The target is ribosome maturation factor RimM from a Gammaproteobacteria bacterium: MSYDNHIIVGKILTTHGIKGWFTIGSYTSNPSDIFKYNLKILINNNLKELLVTDHNLMPKKIIMKVDGVDTIESCEEYVSLDLYVARDDLPEVQTDEYYWDDLIGRSVFNDDNLLLGAVDSLFTSGDNDILVIKNNNKRREILIPFLKTNIITIEDNKIIVRWNDEI

The starting antibody Fv, with each chain numbered sequentially: VH: QVQLQESGPGLVAPSQSLSITCTVSGFSLSSYAVNWVRQPPGKGLEWLGMIQRSGGALYNSALKSRLSISKDNSKSQVFLKMNSLHTDDTARYYCARNFPVGFDYWGQGTTLTVSS VL: DIVLTQSPASLSASVGETVTITCRASGNIDFYIAWYQQKQGKSPQLLVYYLNKLADGVPSRFSGSGSGTQYSLKINSLQPDDFGSYYCQHLYDLPWTFGGGTKLEIK

Computed backbone of the complex, before any changes:
């Protein structure tokens, strides 16, 4: 089953109460931009449009109201589901701006041409997004702030970073 | 002008240790990693390892238990040490400067013969 | 470890001919390949780096190409100085292995 015309822009993390409110994670660079789009979820092998009727941006979390979700059992079905958007609904990405989904899985090399691993995930720490780089055969993760001073180039299938600590 | 030059003992008995020095000029060892490569007579090239700019060494896993690579930035020298030599270690040994996706400068190499 | 298989192992050709040397990798190396020339009794010299970029001083009759696991070095209009051995090397993951070599001889 292919969803090539859609991209993941967030995730439903937990329920927020019992009346169809959820805490979500947003992968958009401005977290509120996720609500500009027609959000969809994958249920029973079908992309289903979410009826998002309200949202709040709180200091430590983002919540959204989904209409038509009336029971504790139906709320819990939504937890951990990815939030999809059609690629055609997304704004054109500038050269310096990347969606996190587009970075995950890329091979990462340093400026000595050493393969460090692949991007496993990203997270925000203070003012910076952090690349988490893992290699299946290595015991440690490498954490690199996603800054122009650390990123030499981003290519279709790889990222080259300024990293000169010992491997 | 970038130059690398290897110097070594030439002839060594089996079970002894090898020590080869690569002396570089025209660039800093803090700016470029350096690789070691060997070539047995009439055969192809084998990558042995690399000394990173940071001073950490990386090794070909097939030889890791016998190899030690180190450097002294102030002397512009890279050192290759190999223990427990076999006659199969007879080869020409090169140092080469690391360049993004290739080795751009090579020394002339030094021949090691392991023979009783 | 990624193994590089070069072919042919040896090749006879005349001045002015065009030859192609191939390098097959046992896993994807994603353009992380270099080519070296080695004359008898001399050190290897970098010809091509990062798939298709010519090292300084290398004439444009040399060209590299390929993708995935299949790579080639093409030498147009052979000159007398082109005879010798050629090696590919991958520089993707460690160890950075070399191909077995191709000896190019005058016919």
């Amino acid at each position: 089953m292919s969803y090539d015309n859609h991209i993941i822009v967030g995730k439903i993390l937990t329920t927020h109460g019992i009346k169809g409110w959820f805490t979500i994670g947003s992968y958009t660079s401005n977290p509120s931009d996720i609500f500009k789009y027609n959000l969809k979820i994958l249920i029973n092998n079908n992309l289903k449009e979410l009826l998002v009727t309200d949202h709040n941006l709180m200091p430590k979390k983002i919540i959204m109201k989904v209409d038509g979700v009336d029971t504790i059992e139906s709320c819990e079905e939504y937890v951990s589901l990815d939030l999809y958007v059609a690629r055609d609904d997304l704004p054109e990405v500038q050269t310096d701006e990347y969606y996190w989904d587009d970075l995950i899985g890329r091979s990462v090399f340093n400026d000595d041409n050493l393969l460090l691993g692949a991007v496993d995930s990203l997270f925000t720490s203070g003012d910076n997004d952090i690349l988490v780089i893992k290699n299946n055969n290595k015991r440690r993760e490498i954490l690199i702030p996603f800054l122009k001073t650390n990123i030499i180039t981003i290519e279709d299938n790889k990222i080259i970073v300024r990293w000169n600590d010992e491997i | 002008q970038v130059q690398l030059q290897e110097s070594g003992p030439g002839l060594v008995a089996p079970s002894q240790s090898l020590s080869i020095t690569c002396t570089v000029s025209g660039f800093s060892l803090s700016s470029y990693a350096v690789n070691w490569v060997r070539q047995p007579p009439g055969k192809g090239l084998e990558w042995l390892g690399m000394i990173q700019r940071s001073g950490g060494a990386l090794y070909n896993s097939a030889l890791k238990s016998r190899l030690s690579i180190s450097k002294d930035n102030s002397k512009s020298q890279v050192f290759l040490k190999m223990n427990s030599l076999h006659t199969d270690d007879t080869a020409r040994y090169y140092c080469a400067r690391n360049f993004p996706v290739g080795f751009d400068y090579w020394g002339q190499g030094t021949t090691l013969t392991v023979s009783s | 470890d990624i193994v590089l298989t070069q072919s042919p192992a040896s090749l006879s050709a005349s001045v002015g001919e065009t030859v192609t040397i191939t390098c097959r990798a046992s896993g994807n190396i994603d353009f992380y390949i270099a080519w070296y020339q080695q004359k008898q009794g001399k050190s290897p010299q970098l010809l091509v780096y990062y798939l298709n970029k010519l090292a300084d001083g290398v004439p444009s009759r040399f060209s590299g190409s390929g993708s995935g696991t299949q790579y080639s070095l093409k030498i147009n209009s052979l000159q007398p100085d082109d005879f010798g051995s050629y090696y590919c090397q991958h520089l993707y993951d460690l160890p950075w292995t070399f191909g077995g070599g191709t000896k190019l001889e005058i016919k």

All structures and effects described here are computed predictions for the interface, not measurements.

The first mutant is light-chain D30Q+L91Y. Asp30 hydrogen-bonds to target Asn157 and forms a salt bridge with target Lys158, while Leu91 grazes target Asn113. The modelled interaction gets weaker, so the starting design remains the parent, the design on which new mutants are built. No reliable pose emerges; lost charge pairing or crowding by the tyrosine could be responsible.

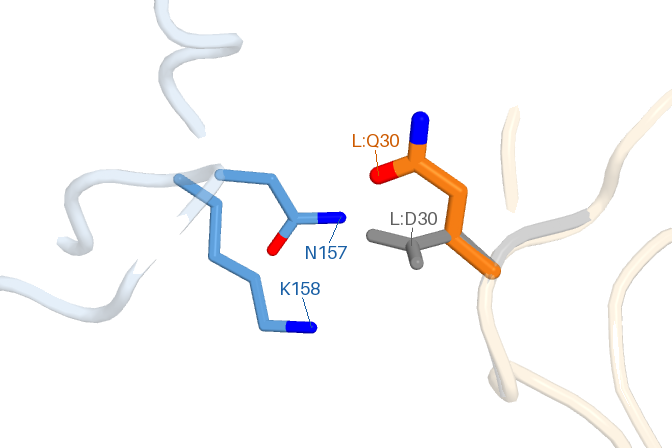
Light-chain D30Q overlaid on the parent's pose near target Asn157 and Lys158, with the old side chain gray, the new one orange and target residues blue. The close-ups each come from a single predicted structure, whose polar contacts are dashed; the description keeps to bonds found in a majority of the models.

Heavy-chain L58V shortens a side chain that rests against target Leu114. This strengthens the modelled interaction, and the mutant becomes the parent. Valine keeps the contact, while heavy-chain Gln52 and the Arg53 backbone gain hydrogen bonds to target Asn110 and Asp112, respectively. The smaller residue may let their loop settle closer.

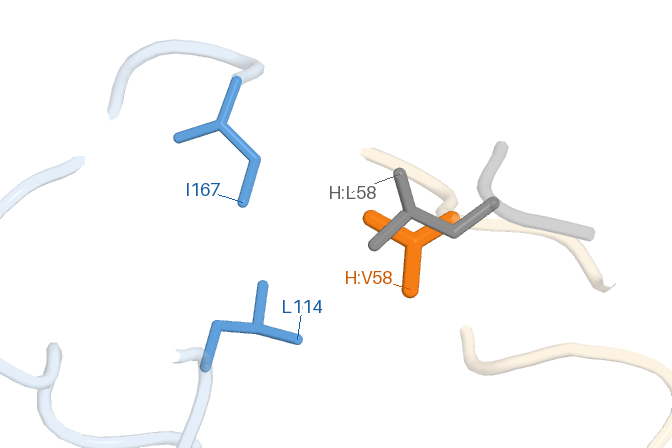
Heavy-chain L58V with target Leu114 and Ile167.

Light-chain Y92F removes the hydroxyl from a tyrosine that hydrogen-bonds to target Ser107 and lies against target Phe109 and Leu115. The modelled interaction is about the same, and the parent stays. Phenylalanine retains the packing, suggesting that the ring matters more than the hydrogen bond.

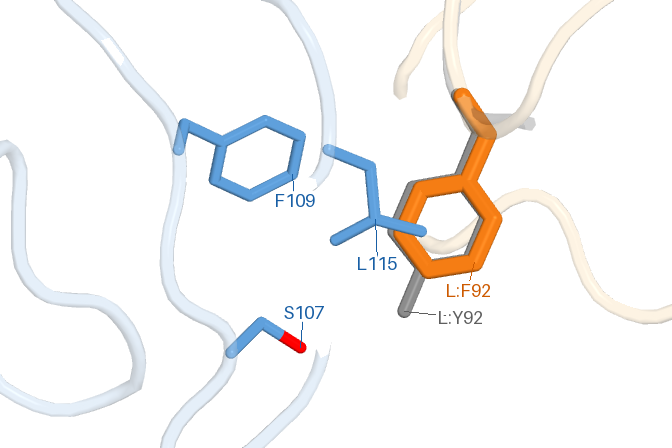
Light-chain Y92F with target Ser107, Phe109 and Leu115.

In heavy-chain V58I + light-chain Y50E, the outgoing valine touches target Leu114 and the tyrosine hydrogen-bonds to target Lys158. Predicted strength hardly moves, and neither substitution is kept. Isoleucine still meets Leu114 and glutamate forms a salt bridge with Lys158, so each may be trading one contact for a comparable one.

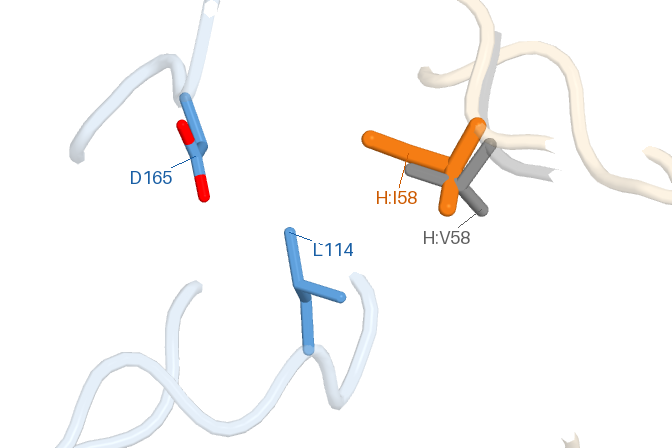
Heavy-chain V58I with target Leu114 and Asp165.

Heavy-chain V101F enlarges a CDR-H3 residue that only brushes target Asn113. The modelled interaction gets stronger, and the substitution is carried forward. Phenylalanine lies against target Phe109, Asn113 and Lys158, and its backbone hydrogen-bonds to Asn113, as do heavy-chain Asn98 and the Phe99 backbone. Nearby light-chain hydrogen bonds rearrange. The ring probably fills space that valine leaves open.

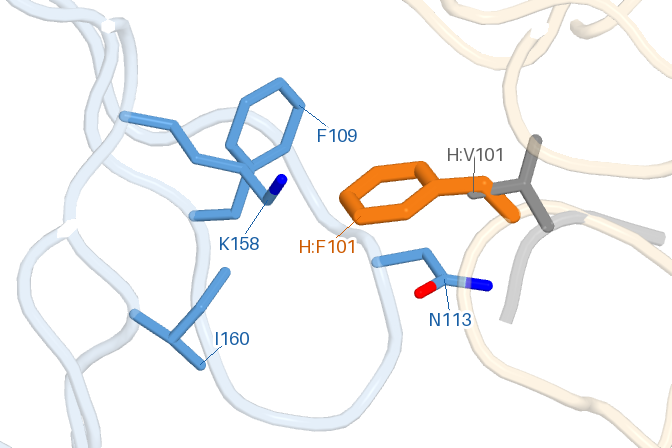
Heavy-chain V101F with target Phe109, Asn113, Lys158 and Ile160.

Heavy-chain S54Q+F101S replaces that ring along with a CDR-H2 serine that touches target Asn164. The modelled interaction holds roughly level, and the parent is retained. Ser101 hardly reaches target Asn113, but new hydrogen bonds link CDR-H2 to target Asn164 and Asp165. Gains there may offset the loss of the ring.

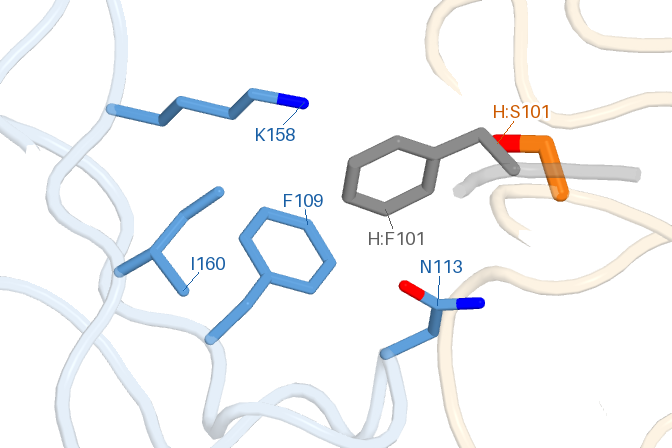
Heavy-chain F101S with target Phe109, Asn113, Lys158 and Ile160.

Light-chain F31D+L94W changes Phe31, which has no stable target contact, and Leu94, which sits against target Leu114. The result is a stronger modelled interaction, and both substitutions pass into the parent. Trp94 reaches target Leu114, Lys138, Arg140 and Ile167, and its backbone hydrogen-bonds to Lys138. Neighbouring Asp93 gains a hydrogen bond to target Asn135, while Asp31 finds no lasting partner. The broader packing is a plausible cause, though neither substitution is tested alone.

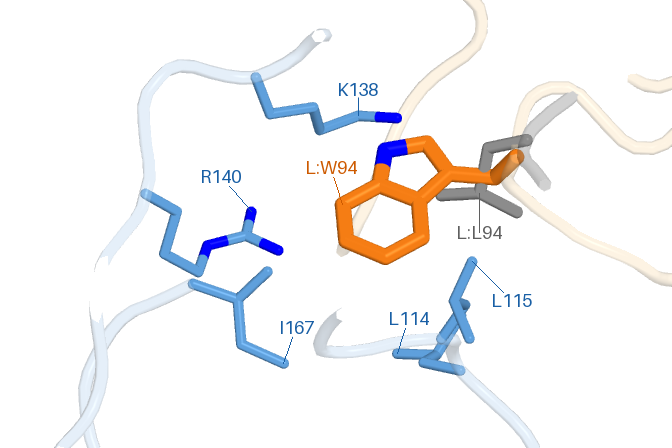
Light-chain L94W with target Leu114, Lys138, Arg140 and Ile167.

Heavy-chain A33Y puts a tyrosine in CDR-H1, where alanine meets target Asp112. The modelled interaction becomes far weaker, and the mutant is dropped. It cannot be placed on the target with confidence, possibly because there is little room beyond alanine's methyl group.

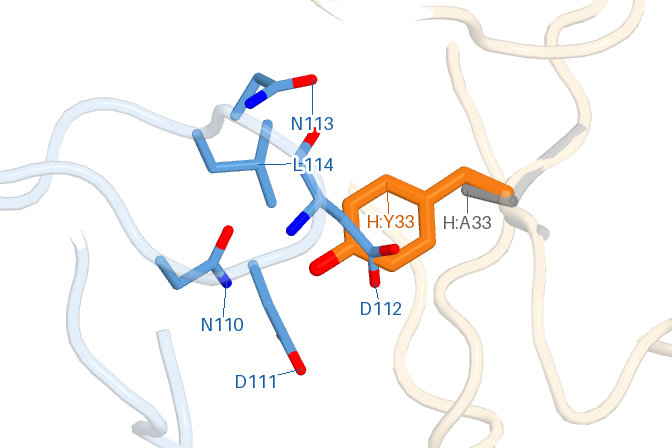
Heavy-chain A33Y overlaid on the parent's pose, with target Asn110 through Leu114.

Light-chain Y50H replaces the CDR-L2 tyrosine that hydrogen-bonds to target Lys158. With little change in the modelled interaction, the parent stands. Histidine only skims the lysine, so that hydrogen bond appears dispensable.

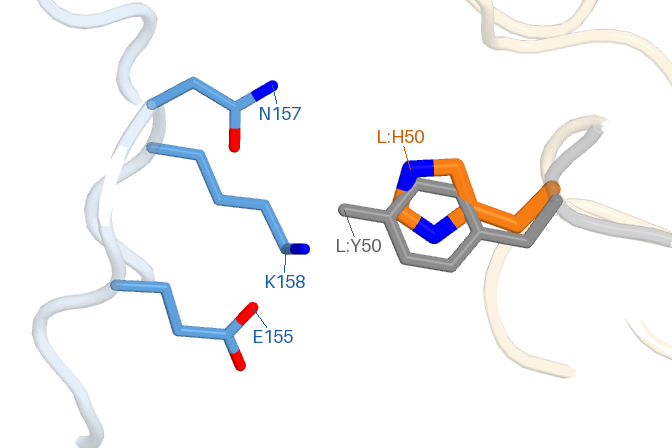
Light-chain Y50H with target Glu155, Asn157 and Lys158.

The next mutant is heavy-chain Q52K + light-chain Y32A. Gln52 hydrogen-bonds to target Asn110 and touches target Asp112 and Leu114; Tyr32 lies against target Phe109 and Lys158. The modelled interaction weakens, and the pair is discarded. The new lysine keeps only the Leu114 contact, and alanine makes no stable contact. Either loss could outweigh the contacts gained elsewhere.

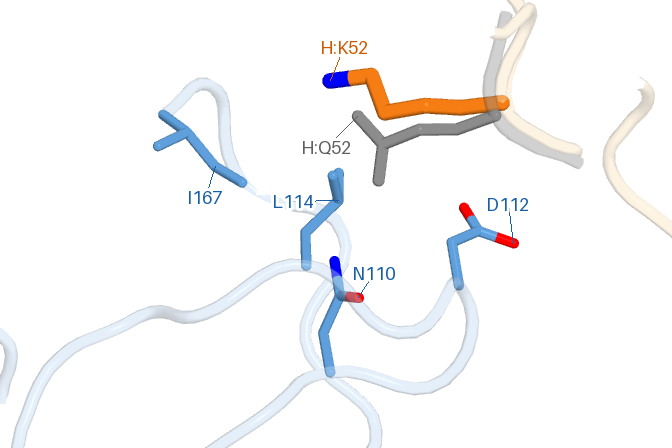
Heavy-chain Q52K with target Asn110, Asp112 and Leu114.

Heavy-chain N98H alters a CDR-H3 asparagine that hydrogen-bonds to target Asn113 and the backbone of target Asp112. The modelled interaction is weaker, so asparagine stays. Histidine preserves these bonds and adds packing against Asn113, leaving the decline unexplained by the contacts.

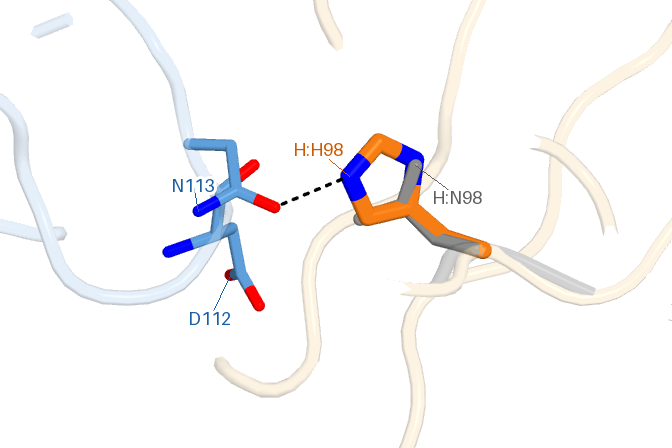
Heavy-chain N98H with target Asp112 and Asn113, the parent overlaid on the mutant's pose.

Heavy-chain R53Y replaces a CDR-H2 arginine that lies against target Asp111 and Asp112, hydrogen-bonds to both and forms a salt bridge with Asp112. A much weaker modelled interaction follows, and the parent is kept. The mutant has no dependable pose. Tyrosine lacks the positive charge that probably anchors this loop to the acidic patch.

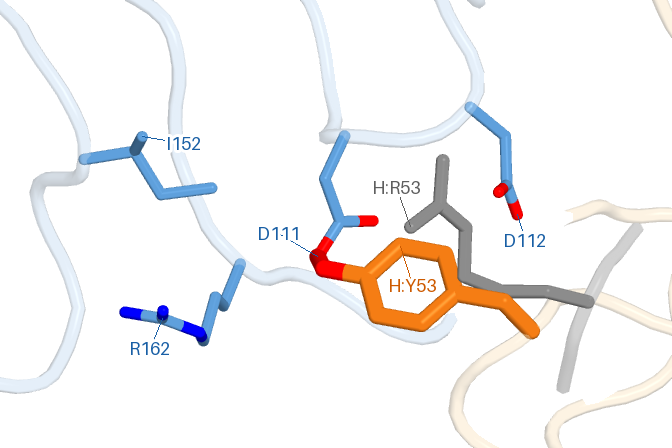
Heavy-chain R53Y with target Asp111, Asp112, Ile152 and Arg162.

Heavy-chain F101W + light-chain Y92F changes two rings that touch target Phe109. Phe101 also meets target Asn113 and Lys158, and Tyr92 meets target Leu115 and Ser107. The modelled interaction strengthens, making this the new parent. Both rings keep their packing partners, the Ser107 hydrogen bond goes, and heavy-chain Pro100 now rests against target Asn113. Since Y92F alone makes little difference in an earlier parent, the larger tryptophan is the likelier contributor, although the two may act together.

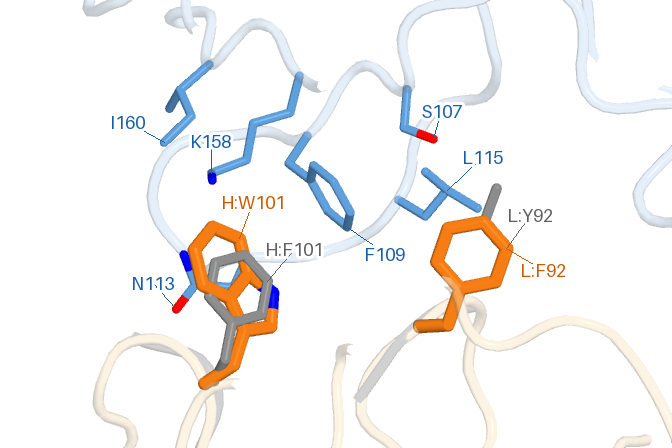
Heavy-chain F101W + light-chain Y92F with target Phe109, Asn113, Leu115 and Lys158, the parent overlaid on the mutant's pose.

Light-chain L91S+F92I changes adjacent CDR-L3 residues: Leu91 lightly contacts target Phe109 and Asn113, and Phe92 sits against target Phe109 and Leu115. The modelled interaction gets far weaker, and neither is adopted. The pose shifts, isoleucine only grazes the ring's former partners, and light-chain Asp93 loses its hydrogen bond to target Asn135. Lost aromatic packing may be the cause, but serine could also support the loop less well.

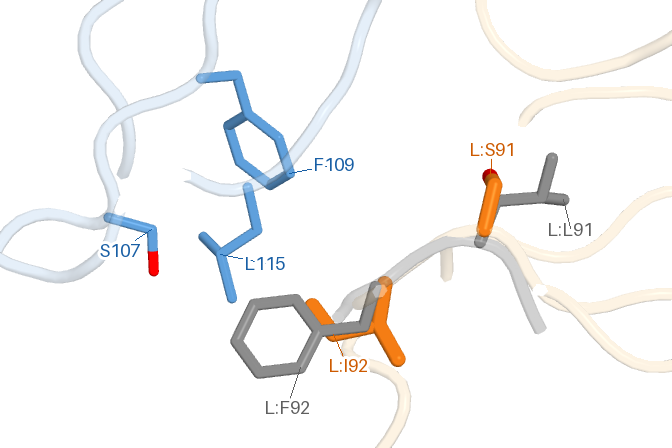
Light-chain L91S+F92I with target Ser107, Phe109 and Leu115.

Heavy-chain A33Y+F99A replaces the alanine beside target Asp112 and a phenylalanine resting on target Tyr27. The modelled interaction weakens sharply, leaving the parent in place. No trustworthy pose is found. A33Y alone has a similar effect earlier, so the cost of F99A cannot be judged.

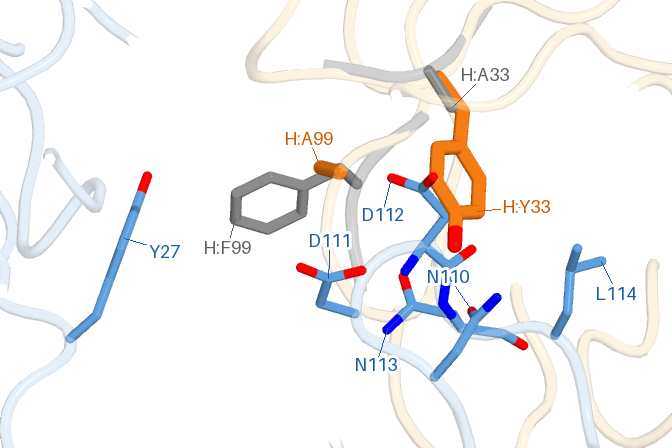
Heavy-chain A33Y+F99A overlaid on the parent's pose, with target Tyr27 and Asn110 through Leu114.

The best design carries heavy-chain L58V+V101W and light-chain F31D+Y92F+L94W. Its interface is confidently predicted, and its modelled interaction is far stronger than that of the starting design.

Its sequence is: VH: QVQLQESGPGLVAPSQSLSITCTVSGFSLSSYAVNWVRQPPGKGLEWLGMIQRSGGAVYNSALKSRLSISKDNSKSQVFLKMNSLHTDDTARYYCARNFPWGFDYWGQGTTLTVSS VL: DIVLTQSPASLSASVGETVTITCRASGNIDDYIAWYQQKQGKSPQLLVYYLNKLADGVPSRFSGSGSGTQYSLKINSLQPDDFGSYYCQHLFDWPWTFGGGTKLEIK

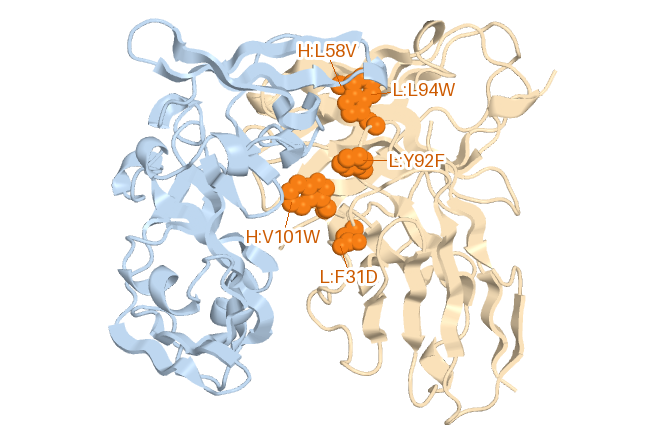
The whole final complex, with the target pale blue, the binder pale orange and side chains that differ from the start as orange spheres.

The predictions favor a binder that surrounds the target stretch from Phe109 to Leu115. Its polar middle is best met by heavy-chain Arg53 against the aspartates, the amides of heavy-chain Gln52 and Asn98 as hydrogen-bond partners, and a small residue at heavy-chain 33. Its hydrophobic ends suit aromatic side chains: tryptophan or phenylalanine at heavy-chain 101, phenylalanine or tyrosine at light-chain 92, and probably tryptophan at light-chain 94. Beside target Leu114, valine is preferred to leucine at heavy-chain 58. Light-chain 50 tolerates several side chains.

The predictions argue against tyrosine at heavy-chain 33 or 53 and histidine at heavy-chain 98. On the less direct evidence of paired substitutions, they also discourage replacing heavy-chain Gln52 or light-chain Asp30, Tyr32 and Leu91, or giving up the ring at light-chain 92.